A phenylalanine on one of the target's helices sat at the site studied here, near a strand whose backbone was open to hydrogen bonding. The target was a bacterial BrnT family toxin, and the binder was a 117-residue nanobody. Nothing was tested at the bench: the structures and all effects on binding were a model's predictions.

Target sequence: MHERRFSWGANKAEANQQKHGVRFTDAVFVFGDPYRTERLDDRYGYGEERWVTTGMVRGRVLVVVYTEDTDEDNTTRLISARRARRDEQEGHYRARHRGS

Starting nanobody: QVQLQESGGGLVQAGGSLRLSCAASGSISSFYYIGWYRQAPGKQRELVAVIHGNIIAQADSVKGRFTISRDNAKNTVYLQMDSLRPEDTAVYYCNAESKYSPGLHYWGQGTQVTVSS

Structure prediction before any mutation:
Amino acid sequence: MHERRFSWGANKAEANQQKHGVRFTDAVFVFGDPYRTERLDDRYGYGEERWVTTGMVRGRVLVVVYTEDTDEDNTTRLISARRARRDEQEGHYRARHRGS
Amino acid sequence: QVQLQESGGGLVQAGGSLRLSCAASGSISSFYYIGWYRQAPGKQRELVAVIHGNIIAQADSVKGRFTISRDNAKNTVYLQMDSLRPEDTAVYYCNAESKYSPGLHYWGQGTQVTVSS
């Protein structure tokens, strides 16, 4: 079976929990939502593409920023994770119904 | 009640390898996730690696050196630790979160890993 691998720095995970109240161990499961959506985060400069994904984990819609390591096993690196704002939640629910 | 039993810890020289095992008394399918945390003296307990379905998450500090895997038939999760460094010295704990009672965690008693320079 083809596994998907994720990583993060311990200091970043701690800072994210303090700032947003979201554990990266929960946030990683956004990638298990078949209805998740994603977009490129254009704010970053050359040398690193950042992506933003929105998906549901245990009934909560999360927004997760990540990047892909391209040099080996395509490990996804989490950068930040937060609860979706109301407008983002509604957008996710609409996308979810369109895909049904 | 679910019990988790770690084994495989010990003393090893830097650059060496160890394989940790975590045997669960109940079915692994009853867990939302299962994996490994570690705690070095004077530090907070930190994630090493967890597995759920085809999703694997691990700390950056062990990326490329540690590999988590599972054997559902034996209700056992493994942590293969390669290229060990002195900073990997810690008590390693097996941890699982209940699938049926979210937020309920089970912890093993821990196994000591000591990496000498």

Residues were numbered sequentially along each chain, not by an antibody scheme. The binder's CDR2 ran alongside the target's R4, F6 and W8, while CDR1 and CDR2 side chains gathered around that phenylalanine, F29. Every change was made in the binder, and each mutant was compared with the parent sequence, meaning the best design up to that point.

I56E altered a CDR2 isoleucine that lay against the target's E3 and made backbone hydrogen bonds with R4 and F6. The mutant was predicted to grip the target more loosely than the parent sequence did. The model could not place it reliably; a negative charge beside E3 may have been repelled.

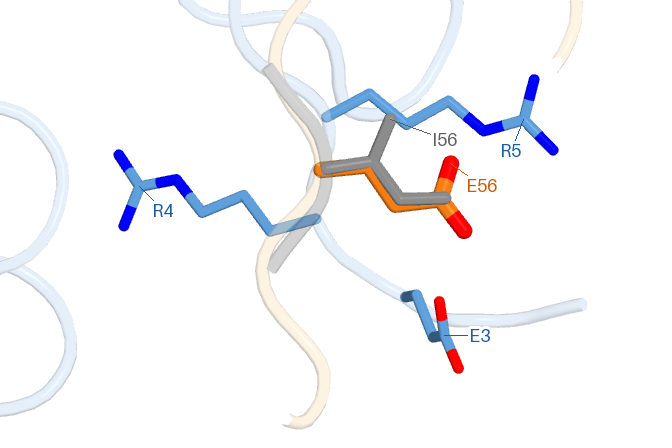
I56E near the target's E3, R4 and R5, with the old side chain gray, the new one orange and target residues blue. Dashes in these pictures mark polar contacts in a single prediction; the text follows the consensus of the predictions, so the two can differ.

I55N replaced the neighboring isoleucine, which touched the target's F6, V28 and F29. Predicted binding worsened sharply, and no dependable binding arrangement emerged. A polar amide was probably a poor partner for this hydrophobic patch.

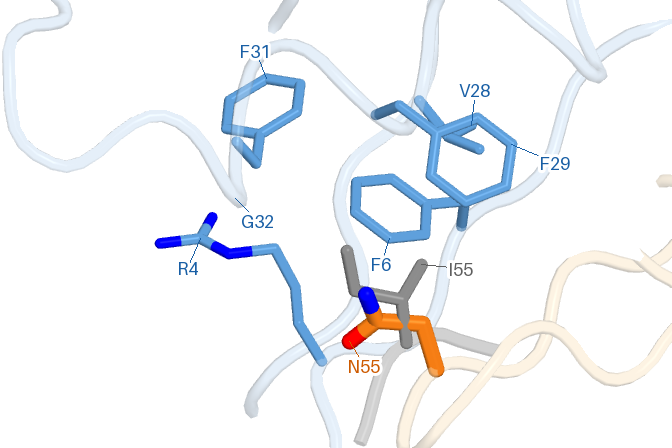
I55N among the target's F6, V28, F29 and F31.

Y32R changed a CDR1 tyrosine resting against the target's F29 and R58. The predicted direction for binding was steeply downward. The binder's position became uncertain, plausibly because an aromatic ring had given way to a positive charge next to R58.

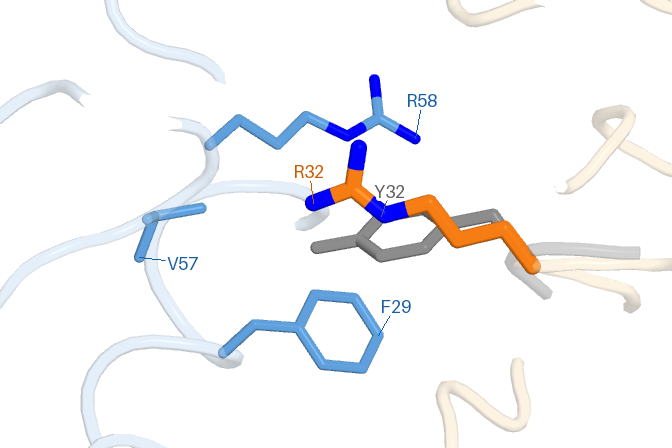
Y32R laid onto the parent's pose, with the target's F29, V57 and R58.

A57K lengthened a CDR2 alanine tucked against the target's W8 and V28. In the model, binding was severely impaired, and the complex could not be placed with confidence. A long, charged side chain likely found neither room nor a partner there.

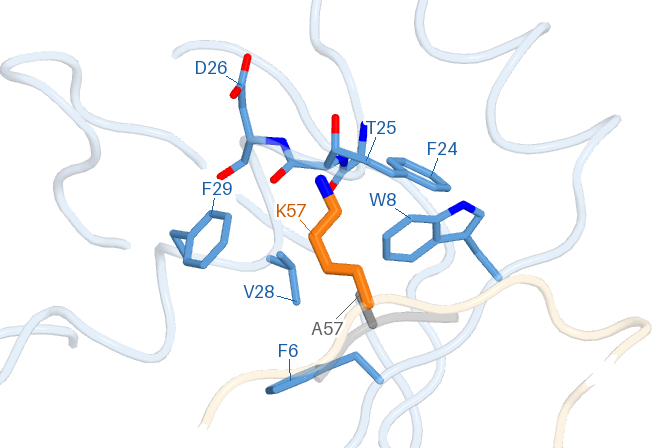
A57K laid onto the parent's pose, near the target's F6, W8, V28 and F29.

Y32F removed the hydroxyl from the tyrosine beside the target's F29 and R58. The result was improved predicted binding, and this mutant became the parent sequence. F32 kept both contacts and added V57, while the binder's S98 and K99 gained backbone hydrogen bonds to R58 and its I55 traded V28 for F31. Without the hydroxyl, the ring may have settled more comfortably into nonpolar surroundings.

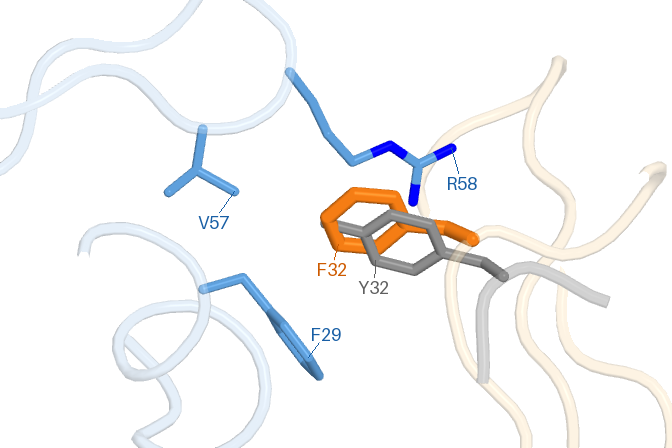
Y32F with the target's F29, V57 and R58.

I56V shortened the isoleucine that touched the target's E3 and paired with R4 and F6. Computed affinity came out about even, so I56 stayed. Valine preserved all those contacts, as might be expected of another uncharged, branched residue well suited to strands.

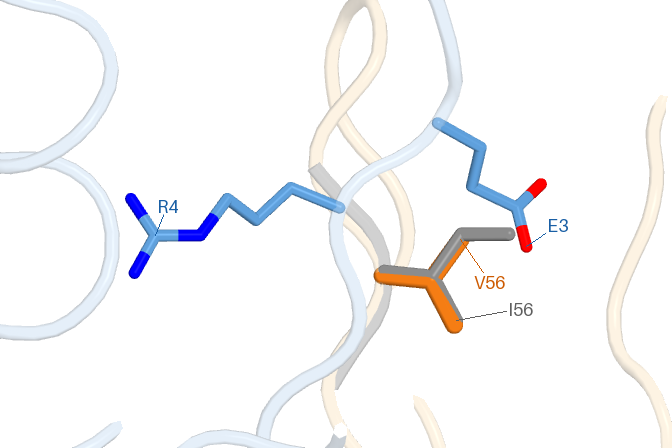
I56V beside the target's E3 and R4.

H52R replaced a CDR2 histidine lying against the target's F29. The mutant was predicted to hold the target far more tightly, and it became the parent sequence. R52 still touched F29, and the binder's K99 lost its hydrogen bond to R58, so the contacts did not explain the gain. A cation–π interaction between arginine and the ring was one possible reason.

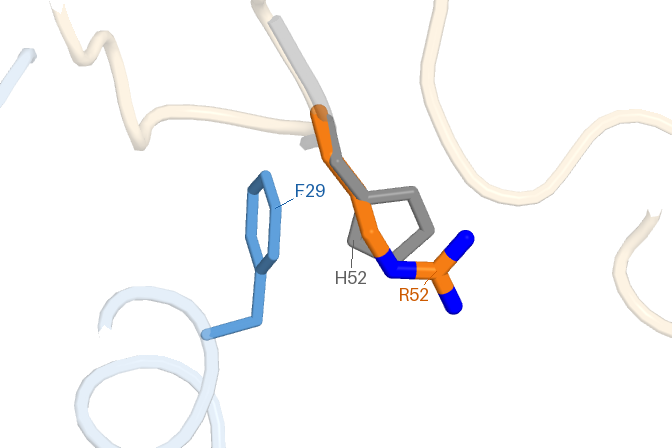
H52R next to the target's F29.

P102I exchanged a CDR3 proline that leaned on the target's R58. Predicted binding held, and the proline was retained. Isoleucine made the same contact, suggesting that another nonpolar side chain could do the job.

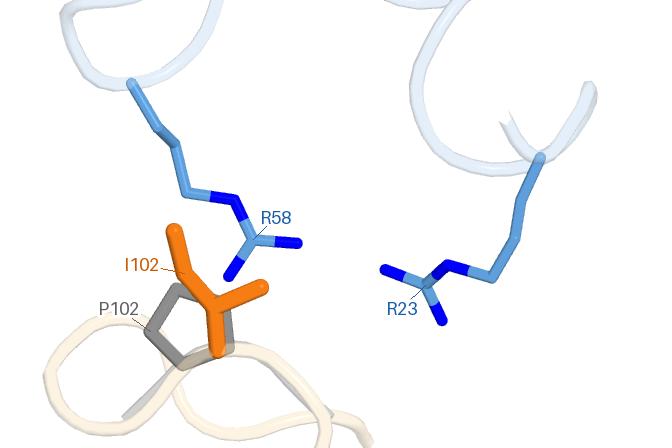
P102I near the target's R23 and R58.

A59I enlarged a CDR2 alanine that had no consistent contact with the target. Modelled binding moved upward, and the change joined the parent sequence. I59 only grazed the target's W8, but the binder's A57 now reached F6, and Q58 and D60 recovered backbone hydrogen bonds to W8 seen in the starting design. The benefit was probably indirect, perhaps from a steadier strand.

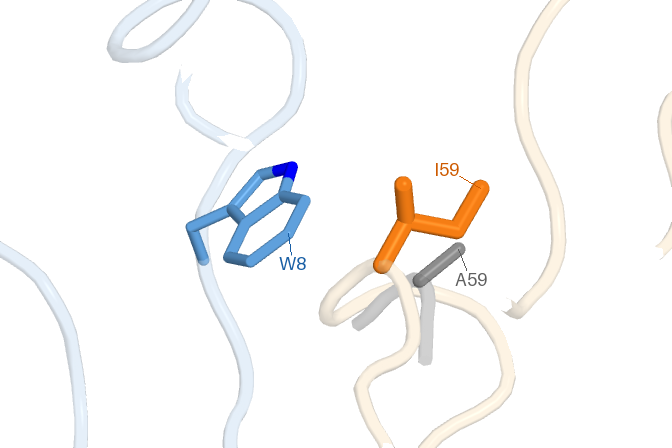
A59I beside the target's W8.

P102I was then made in this new parent sequence, where the proline still met the target's R58. Predicted binding was essentially unchanged, and the change was left out. Isoleucine again preserved the contact.

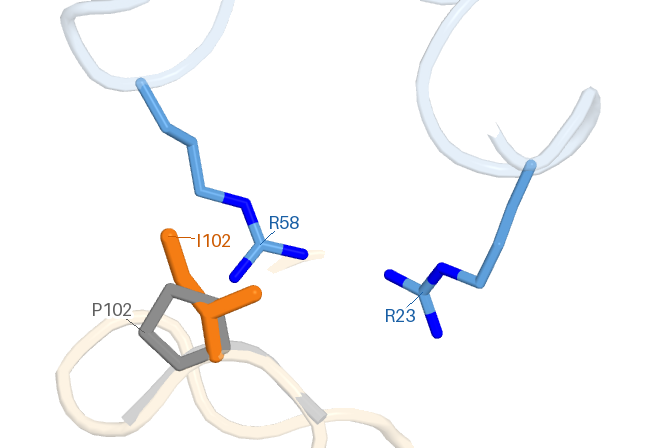
P102I in the updated parent, with the target's R23 and R58.

S98A removed the hydroxyl of a CDR3 serine whose backbone hydrogen-bonded to the target's R58. The prediction left binding about where it was, so serine remained. The bond survived, presumably because it did not need the side chain.

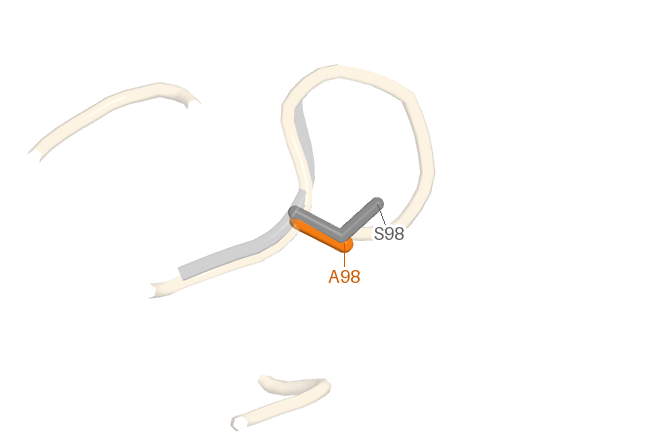
S98A, with no target residue close enough to be drawn.

G103D put an acid in place of a CDR3 glycine that brushed the target's R23. Predicted affinity came out level, and glycine stayed. D103 found no steady partner, while the binder's E97 took over from P102 in lying against R58. A nearby arginine evidently did not guarantee a salt bridge.

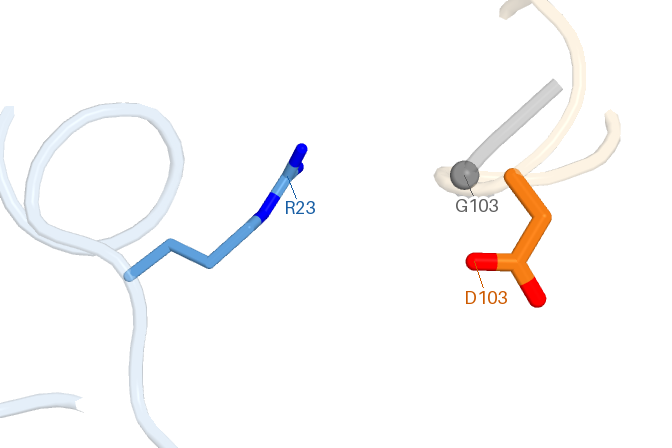
G103D near the target's R23.

F32L swapped out the ring that touched the target's F29, V57 and R58. The modelled grip became much looser. Leucine reached only F29, and the binder's L47, I55 and A57 lost contacts with T25, F31 and F6, respectively. Its Y33 gained a hydrogen bond to the T25 backbone and I59 met A10, without making up the loss. Together with Y32R and Y32F, this suggested that the position needed an aromatic ring, not merely a hydrophobic group.

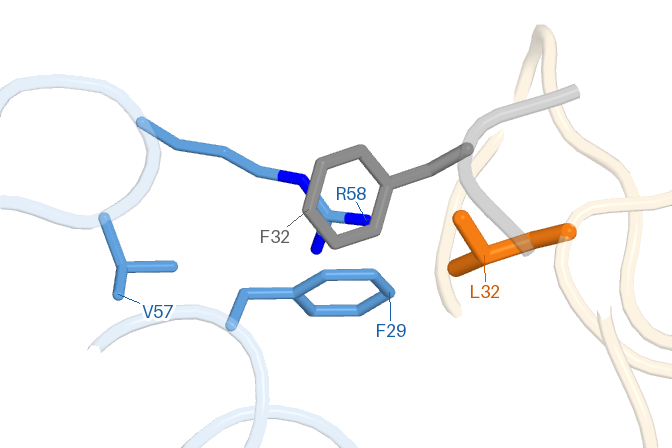
F32L with the target's F29, V57 and R58.

Q58F changed a binder glutamine joined backbone to backbone with the target's F6 and W8. Computed binding held steady, and the parent sequence was kept. Both bonds persisted and the ring added no contact, so the main chain seemed to do the work here.

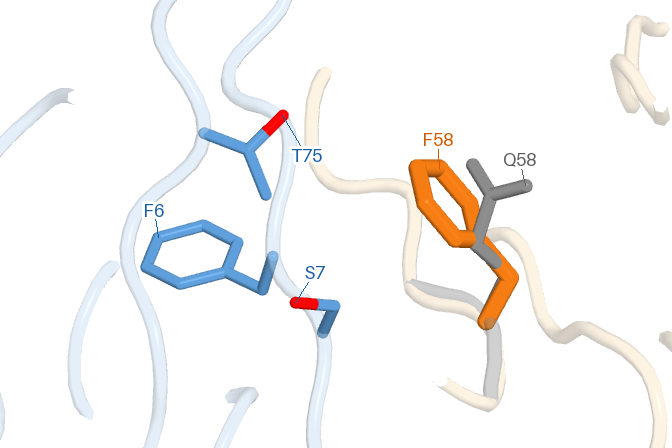
Q58F near the target's F6, S7 and T75.

P102G stripped away the proline ring that rested on the target's R58. Predicted binding went down, and the change was dropped. Glycine made no lasting contact. Since isoleucine had been tolerated, the missing side chain seemed the likely cause, though a floppier loop could have contributed.

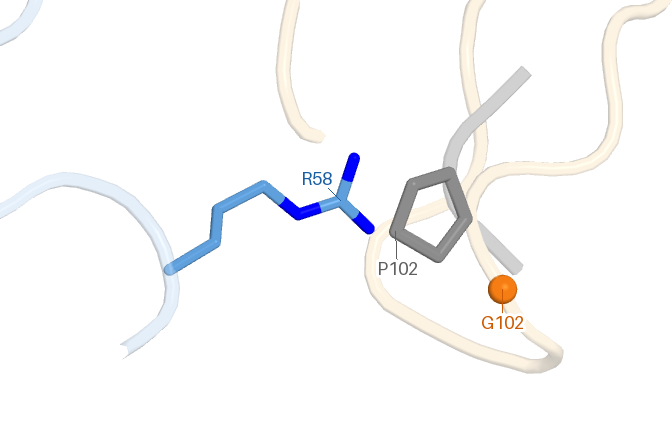
P102G beside the target's R58.

N54L replaced a CDR2 asparagine that hydrogen-bonded to the backbones of the target's H2 and R4. Binding was predicted to be about the same, so N54 stayed. Leucine kept the main-chain bond to R4 and exchanged the H2 bond for contacts with M1 and E3, apparently an even trade.

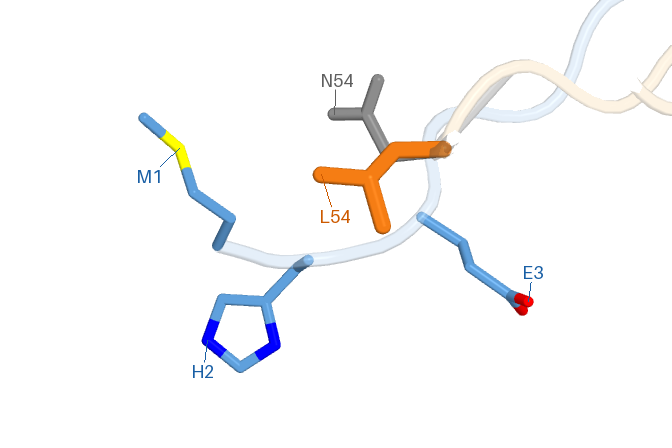
N54L with the target's M1, H2 and E3.

A57M enlarged the alanine now nestled against the target's F6 and W8. The outcome was poorer predicted binding. Methionine touched the same residues, but the binder's Q58 lost its backbone bond to W8 and L47 lost contact with T25. Both lysine and methionine had fared worse than alanine, suggesting that bulk here pried the partners apart.

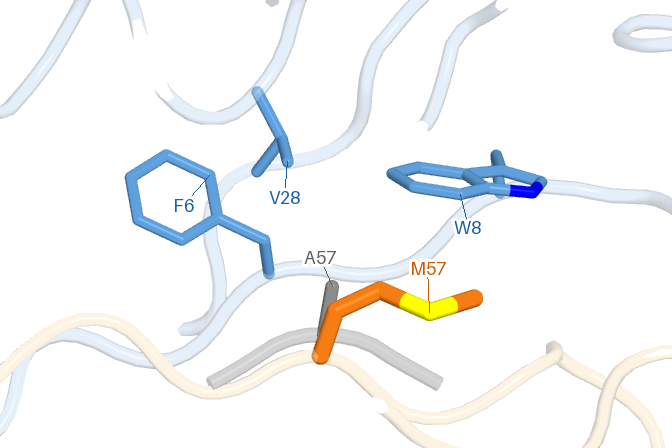
A57M among the target's F6, W8 and V28.

The best design was Y32F+H52R+A59I. Its predicted binding was far better than that of the starting nanobody, and its interface was modelled with confidence.

Final nanobody: QVQLQESGGGLVQAGGSLRLSCAASGSISSFFYIGWYRQAPGKQRELVAVIRGNIIAQIDSVKGRFTISRDNAKNTVYLQMDSLRPEDTAVYYCNAESKYSPGLHYWGQGTQVTVSS

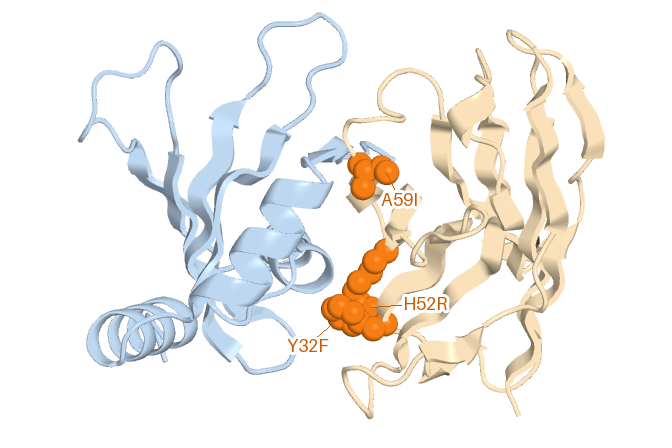
The final complex, with the target pale blue, the binder pale orange and the side chains that differ from the start as orange spheres.

Overall, the predictions favored a binder that surrounded the target's F29 while pairing with the strand from R4 to W8. Around F29, they favored phenylalanine at binder position 32, arginine at 52 and hydrophobic isoleucine at 55. Along the strand, they favored an uncharged, branched residue at 56, a small alanine at 57 and isoleucine at 59. Positions 54, 58 and 98 bonded through their backbones and tolerated the substitutions tried, while 102 did best with proline or isoleucine against the target's R58.

The binder's D60, K63 and E97 formed modelled salt bridges with the target's R77, D69/D71 and R23/R58, respectively, but were never varied, so their importance remained untested. The predictions argued against losing the ring at 32, a polar residue at 55, an acid at 56, bulk at 57 and glycine at 102.